The binder covers a mostly helical surface of a MafI family immunity protein, together with the tip of the target's N-terminus. Aromatic and aliphatic side chains share this surface with serine, arginines and several acidic residues.

Target sequence: MERYVYLRSLITALLEDSPLTREEVIEDVRHLMSVGEEELAFYTMCSWLYEDALSITSSYYKRLVFAADELGTPESIRKLDELIEG

The binder is a nanobody (VHH), with three variable loops, CDR1 to CDR3, on a supporting framework.

Starting sequence: DVQLVESGGGLVQAGGSLRLSCAASGFNIDDDAMYWGRQAPGKGREWVSFIVPEVDIIAYASSVKGRFTISRDNAKNTLYLQMNNLKPEDTALYYCAKLKSQRNGGGRDSWGQGTQVTVSS

Predicted complex (target, then binder):
């Protein structure tokens, strides 16, 4: 129980600070967390960052890496280092 | 060895404040995620607040948001919980913990013995 609350809080913080602007994607990520699909929620958020080629800071990328490790899903952030500005 | 020692608990009237301290040894508090949890009589453990210093994340349980503040003093290797506007339902044994990380091969959280907080109506 405690772990899933922690994981939702990590993903929520990343979602709130993300460059995502598609409301349907944001709603989908929140819905997936509400039904206990935290890993899929994180993957979905990361997939849309890549699909929309949204620029991110190196700091934000490090937060994604940390969350991927905590979720046990390193594949979710594959290629997202390509989005780092600069 | 990891050791966590909580202090600052006590009896307080509803609406009052307390500041809890967690003195850590055996690791550096700015290197690991840490949290405050509590256990009320006859209830399971619940998390209250956590801090992930590596990625600048702080979070609170909805029941304490706006009333409690987690902070740290790296020079003293100490974690704090400032509790304001206390309510009888906040009565619990409060403990700090070092959160296990999947990155480090897992294991269990480390936690201290706790400090009792009792809020009278």
């Amino acid at each position: 129980m405690e772990r899933y609350v922690y994981l939702r809080s990590l993903i929520t913080a990343l979602l709130e600070d993300s460059p995502l602007t598609r409301e349907e994607v944001i709603e989908d990520v929140r819905h997936l967390m509400s039904v206990g699909e935290e890993e899929l929620a994180f993957y979905t958020m990361c997939s849309w960052l890549y699909e929309d080629a949204l620029s991110i800071t190196s700091s934000y990328y490090k937060r994604l890496v940390f969350a991927a490790d905590e979720l046990g899903t390193p594949e979710s952030i594959r290629k997202l280092d390509e989005l780092i500005e600069g | 060895d990891v050791q966590l020692v909580e202090s600052g608990g006590g009896l307080v009237q509803a609406g009052g404040s307390l500041r809890l301290s967690c003195a850590a040894s055996g690791f550096n508090i700015d290197d690991d995620a840490m949290y405050w949890g509590r256990q009320a009589p006859g209830k399971g453990r619940e998390w209250v607040s956590f801090i992930v210093p590596e990625v600048d994340i702080i979070a609170y349980a909805s029941s304490v948001k706006g009333r409690f503040t987690i902070s740290r003093d790296n020079a003293k290797n100490t974690l704090y919980l400032q509790m304001n506007n206390l309510k009888p339902e906040d009565t619990a044994l409060y403990y700090c913990a070092k959160l296990k990380s999947q990155r480090n091969g897992g294991g269990r959280d480390s936690w201290g013995q706790g400090t009792q907080v009792t809020v009278s109506s």

Structures and binding changes alike are computed, not measured, and reflect how favorable each variant's interface looks in prediction. Each trial ranks a variant against the best design so far. Residues are numbered sequentially along each chain, not by an antibody scheme.

## Trial 1: Y35R

Problem: Y35R replaces an aromatic ring in the binder's CDR1 with a long, positively charged side chain. What does that do to binding?

Solution: It is predicted to weaken binding, so Tyr35 stays. Neither the starting design nor the variant can be placed reliably on the target, so no particular contact explains the loss.

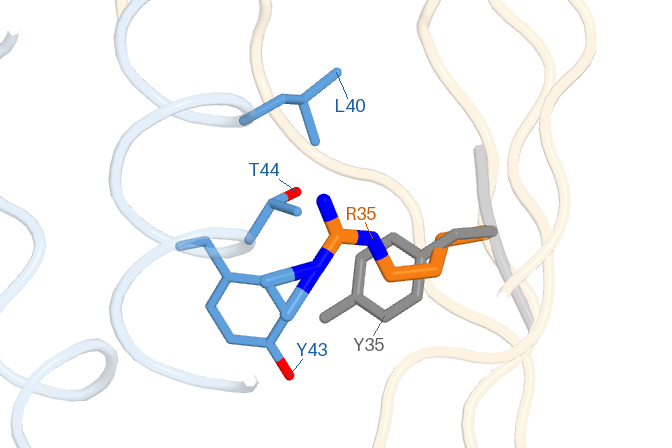
Y35R, with the old binder laid onto the new pose, shows the old side chain in gray, the new in orange, and target Leu40, Tyr43 and Thr44 in blue. Only one of the repeated predictions is pictured each time, with dashes for its possible hydrogen bonds; the text goes by what most predictions agree on, which may be fewer bonds.

## Trial 2: V55F

Problem: V55F trades a small, branched side chain in CDR2 for a phenyl ring. How does the extra hydrophobic bulk fare?

Solution: Computed binding goes down, and Val55 is kept. A larger side chain helps only where there is room for it, but both poses are too uncertain to show whether crowding is the cause.

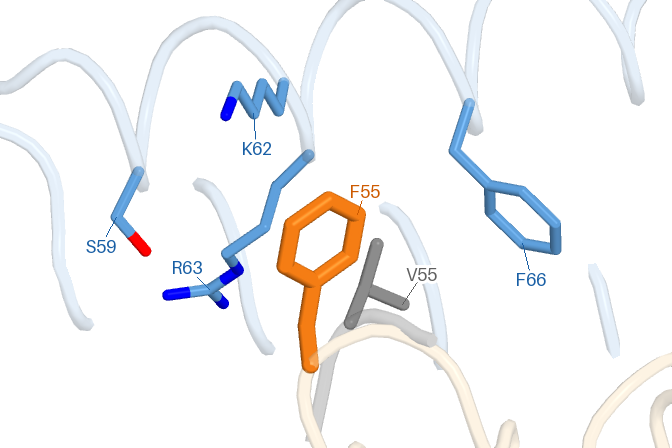
V55F is shown with target Ser59, Lys62, Arg63 and Phe66.

## Trial 3: F50P

Problem: F50P puts proline in place of phenylalanine at the beginning of CDR2. What would you expect?

Solution: The variant is predicted to bind more weakly and is set aside. There are no dependable contacts to compare. Proline restricts the backbone and lacks an amide hydrogen, so it may disturb the strand leading into the loop.

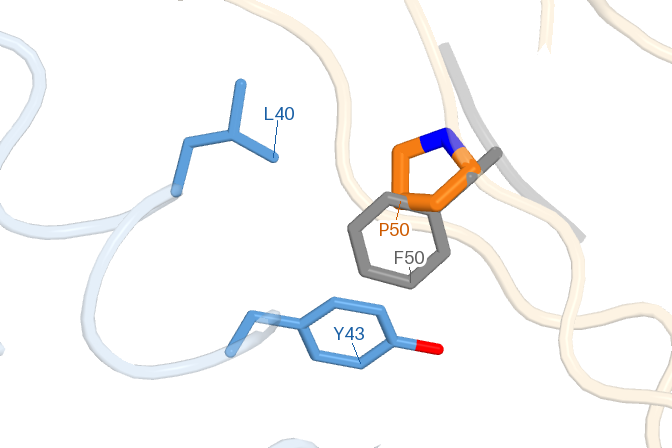
F50P is shown with target Leu40 and Tyr43, the old binder overlaid on the new pose.

## Trial 4: F50E

Problem: F50E gives the same binder position a negative charge. Which way does binding move?

Solution: The mutation is expected to reduce affinity, so Phe50 remains. Burying a carboxylate without a partner is costly, which could matter here, although the binder's placement is unresolved with either residue.

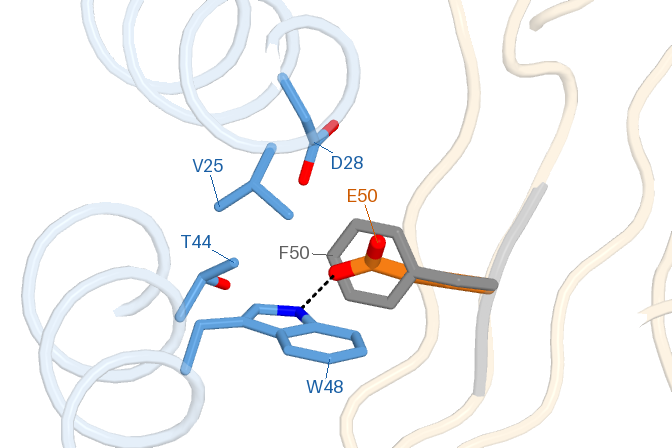
F50E appears with target Val25, Asp28, Thr44 and Trp48, the old binder overlaid on the new pose.

## Trial 5: L99W

Problem: L99W swaps a leucine near the base of CDR3 for tryptophan, the largest side chain. What follows?

Solution: Predicted binding weakens, and Leu99 stays. The rigid indole may be too bulky for this position, but neither design gives a trustworthy pose in which to check.

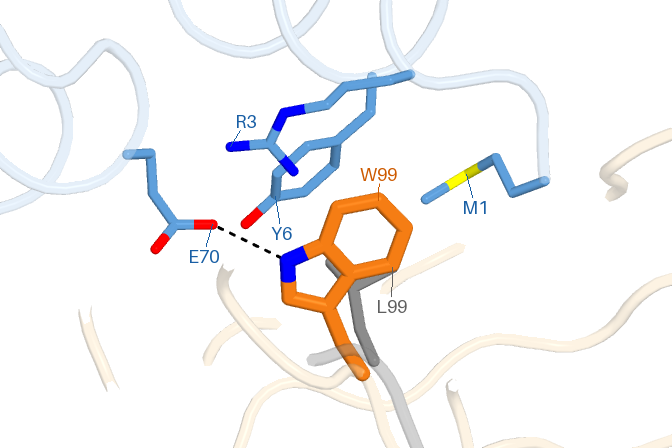
L99W is drawn with target Met1, Arg3, Tyr6 and Glu70.

## Trial 6: F50S

Problem: F50S shrinks the ring at the start of CDR2 to a small, polar, uncharged side chain. How does that compare with phenylalanine?

Solution: Computed binding falls, and the mutation is dropped. Serine gives up nearly all of the nonpolar surface at this position, a plausible cost that the uncertain poses cannot confirm.

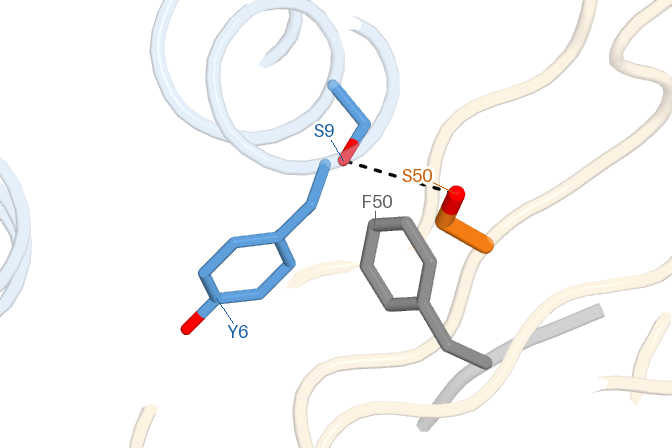
F50S is shown with target Tyr6 and Ser9.

## Trial 7: F50Y

Problem: F50Y keeps that CDR2 ring and adds a hydroxyl at its tip. Does one oxygen matter?

Solution: It is predicted to weaken binding, so Phe50 is again retained. No reliable contacts account for this, though the results for glutamate, serine and tyrosine together suggest that polar groups suit the position poorly.

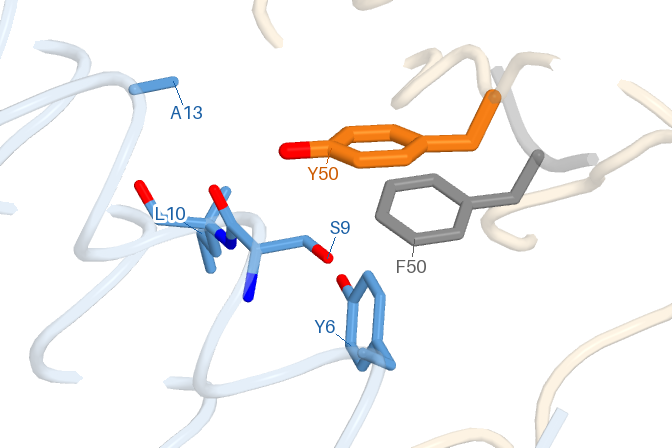
F50Y appears with target Tyr6, Ser9, Leu10 and Ala13.

## Trial 8: L99V

Problem: L99V leaves the CDR3 side chain aliphatic but shortens it and moves its branch next to the backbone. What is the effect?

Solution: Valine is expected to reduce affinity and is not carried forward. With neither complex well defined, we can only infer that it lacks leucine's reach or shape.

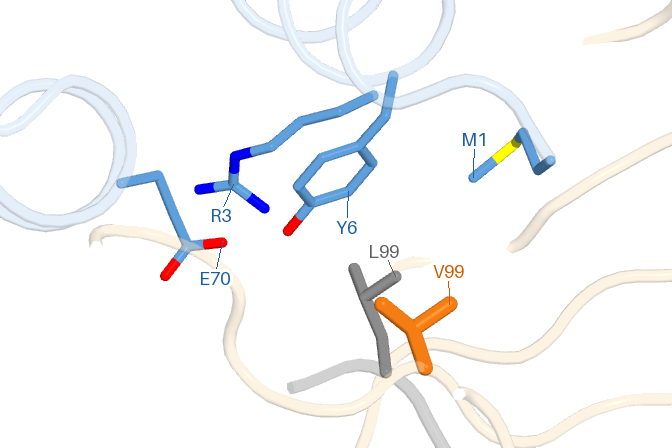
L99V is drawn with target Met1, Arg3, Tyr6 and Glu70.

## Trial 9: L99Q

Problem: L99Q places a polar amide of roughly leucine's size in CDR3. Where does this variant rank?

Solution: Computed binding is about the same, and the starting design remains the best design so far. Since tryptophan and valine both do worse, size and shape may count for more than polarity here. That reading is tentative, because both poses are still uncertain.

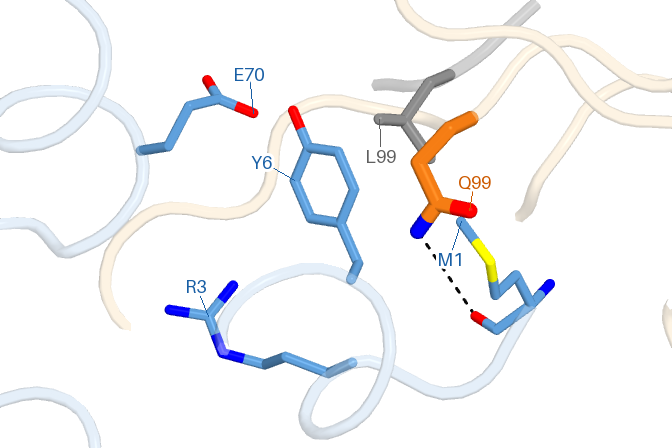
L99Q is shown with target Met1, Arg3, Tyr6 and Glu70.

## Trial 10: A33I

Problem: A33I enlarges a methyl group in CDR1 into a branched hydrocarbon side chain. How does binding respond?

Solution: The variant is predicted to bind far more tightly and becomes the best design so far. With Ala33 the binder has no well-defined placement, whereas now it settles with Ile33 against target Tyr6. Isoleucine probably reaches a ring that alanine is too short to meet, giving the binder a nonpolar foothold.

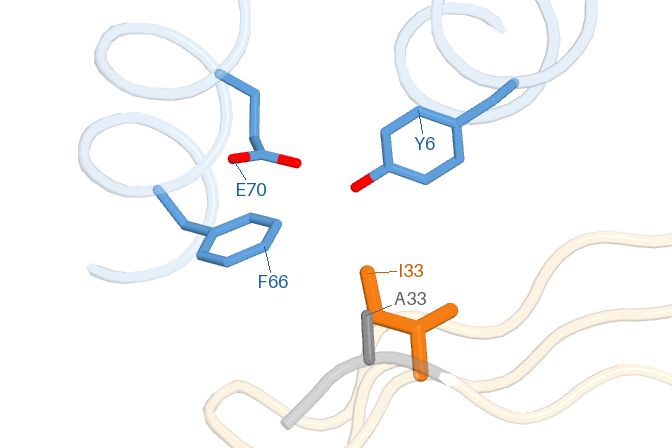
A33I appears with target Tyr6, Phe66 and Glu70.

## Trial 11: V52L

Problem: With A33I in place, V52L lengthens a CDR2 side chain by one carbon. What happens?

Solution: Computed binding drops sharply, so Val52 is kept. Valine rests against target Phe66, while the leucine variant can no longer be positioned with confidence. This suggests a close fit that cannot accommodate a longer, differently branched side chain.

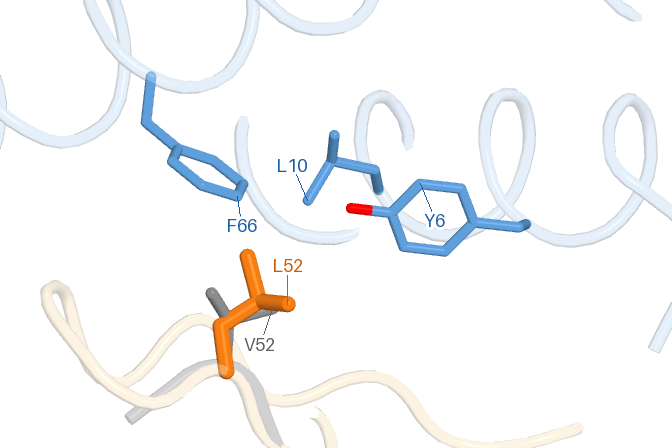
V52L is shown with target Tyr6, Leu10 and Phe66, the variant overlaid on the earlier design's pose.

## Trial 12: Y35P

Problem: Y35P exchanges the CDR1 tyrosine for proline in the A33I design. What is your prediction?

Solution: The mutation is expected to reduce affinity greatly and is discarded. Binder Tyr35 lies against target Met1, and with Pro35 the whole pose becomes uncertain. Losing the ring and constraining the backbone could both contribute, and this trial cannot separate them.

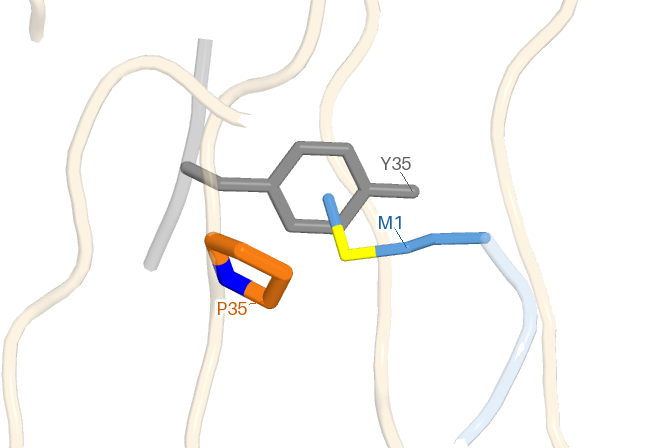
Y35P is drawn with target Met1.

## Trial 13: F50I

Problem: F50I turns the aromatic residue at the start of CDR2 into a smaller aliphatic one. How does the A33I design respond?

Solution: The mutation is predicted to strengthen binding, making A33I/F50I the best design so far. Binder Phe50 touches target Tyr6, Ser9 and Leu10. Ile50 keeps Tyr6, gives up the other two and gains target Met1. A compact, fully nonpolar side chain may fit better beside the methionine and tyrosine, so touching more residues need not be an advantage.

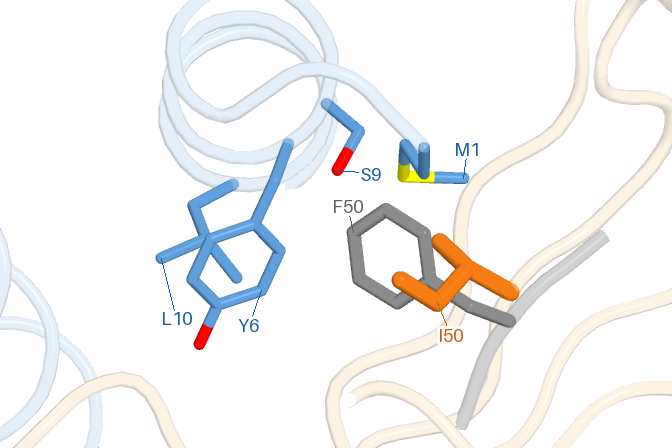
F50I appears with target Met1, Tyr6, Ser9 and Leu10.

## Trial 14: P53I

Problem: P53I replaces a proline within CDR2 with isoleucine, on top of A33I/F50I. Which way does binding go?

Solution: Computed binding goes up, and A33I/F50I/P53I is carried forward. Neither residue at position 53 makes a lasting contact with the target. Elsewhere, binder Glu54 loses its packing against target Phe66, as does binder Lys65 against target Glu16. These contacts do not explain the gain. Removing proline's constraint may let the loop adopt a more suitable shape.

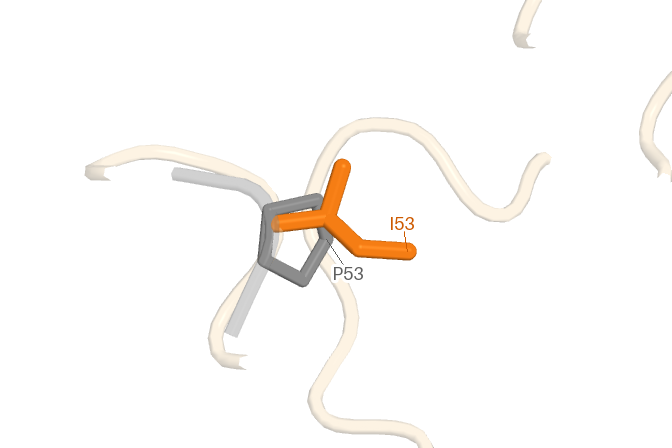
P53I is shown with no target residue near enough to draw.

## Trial 15: D31K

Problem: D31K turns a negative charge into a positive one in CDR1 of the triple mutant. What does the reversal do?

Solution: Predicted affinity is essentially unchanged, and Asp31 stays. Neither aspartate nor lysine engages the target consistently, so the charge here probably lies too far from a partner to matter much.

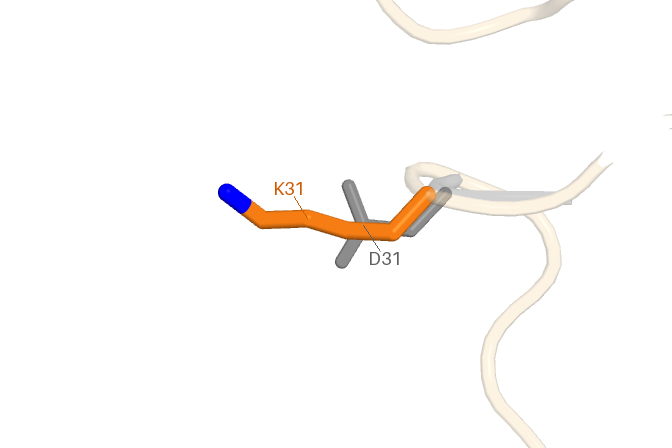
D31K is shown with no target residue in drawing range.

## Trial 16: I50Y

Problem: I50Y returns an aromatic ring, with a hydroxyl, to the start of CDR2. How does tyrosine fare in the triple mutant?

Solution: The variant is predicted to bind much more weakly, so Ile50 is retained. Isoleucine nestles against target Met1 and Tyr6, whereas tyrosine leaves the binder without a reliable placement. Added bulk and polarity probably both suit this spot poorly, since phenylalanine ranks below isoleucine and tyrosine below phenylalanine in the earlier comparisons.

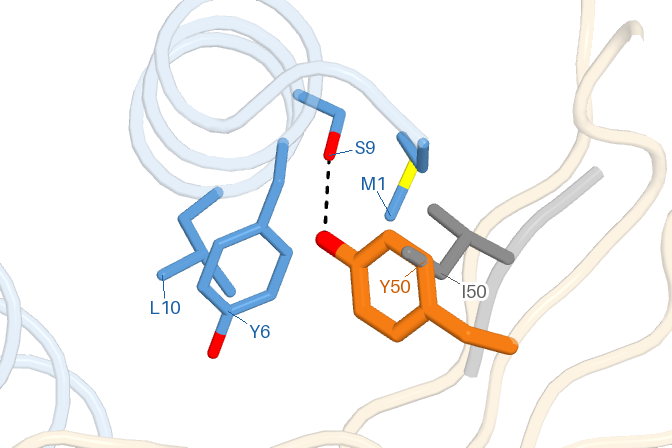
I50Y is drawn with target Met1, Tyr6, Ser9 and Leu10.

## Trial 17: V55W

Problem: V55W puts a broad indole ring in place of a CDR2 valine. What does that mean for binding?

Solution: It is predicted to weaken binding greatly, and Val55 stays. Valine sits against target Arg63 and Phe66, and its backbone forms a hydrogen bond to Arg63. Tryptophan keeps only the Phe66 contact, and binder Ile57 also loses touch with target Leu10. The ring probably displaces the loop, a reading consistent with the loss for V55F.

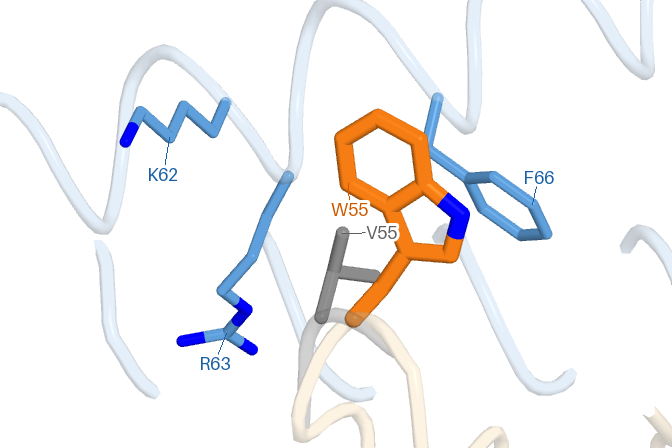
V55W appears with target Lys62, Arg63 and Phe66.

## Trial 18: I33L

Problem: I33L keeps the same atoms in a CDR1 side chain but moves the branch one carbon outward. How do the isomers compare?

Solution: Leucine is expected to reduce affinity sharply, so Ile33 is kept. Both residues lean on target Tyr6, so contacts alone do not explain the gap. Branching next to the backbone may hold isoleucine in a shape that better matches the ring.

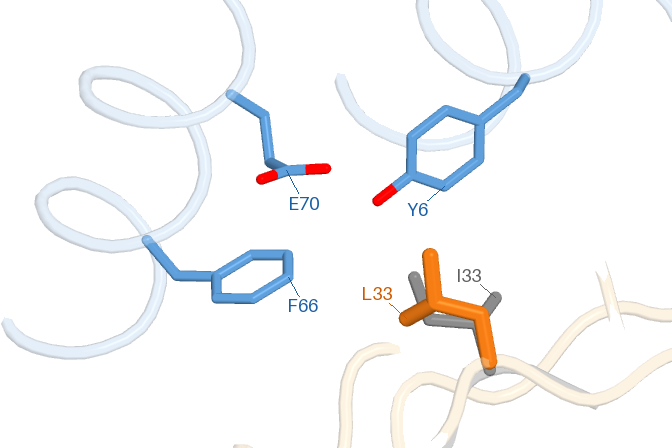
I33L is shown with target Tyr6, Phe66 and Glu70.

## What the target wants

The best design overall is A33I/F50I/P53I, which is predicted to bind far more tightly than the start and has a confidently modelled interface.

Final sequence: DVQLVESGGGLVQAGGSLRLSCAASGFNIDDDIMYWGRQAPGKGREWVSIIVIEVDIIAYASSVKGRFTISRDNAKNTLYLQMNNLKPEDTALYYCAKLKSQRNGGGRDSWGQGTQVTVSS

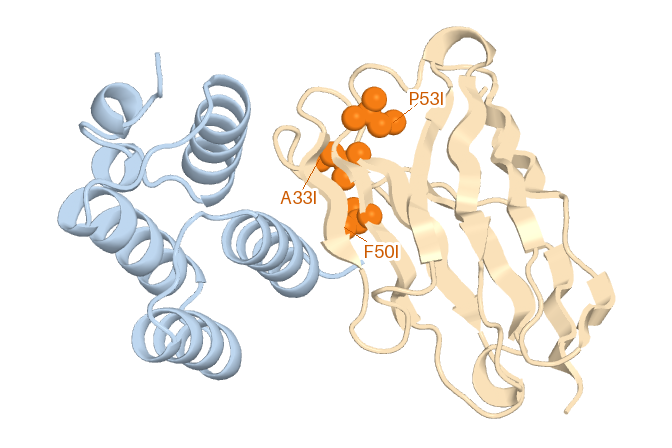
The whole final complex shows the target in pale blue, the binder in pale orange and the A33I/F50I/P53I side chains as orange spheres.

The predictions favor a snug, largely nonpolar cluster around target Met1 and Tyr6, with isoleucine at binder positions 33 and 50. Binder Tyr35 both touches Met1 and hydrogen-bonds to its backbone, and Leu99 meets both target residues. Binder Trp47 extends the patch to target Val5 and Ser9. Alongside, they favor small valines at positions 52 and 55 against target Phe66, with binder Ile57 reaching target Leu10 and Arg63. Isoleucine is preferred to proline at position 53, apparently for an indirect reason.

Polar contacts complete the modelled interface, though no trial changes the residues involved. Binder Lys65 and Arg103 form salt bridges with target Glu16 and Asp69, respectively. Binder Gln102 hydrogen-bonds to target Arg3, and binder Asp109 to the backbone of target Met1.

The predictions argue against alanine or leucine at binder position 33, arginine or proline at 35, and proline, polar or aromatic residues at 50. They also disfavor larger side chains at 52 and 55, and tryptophan or valine at 99. Above all, they favor hydrophobic side chains whose length and branching match the space available.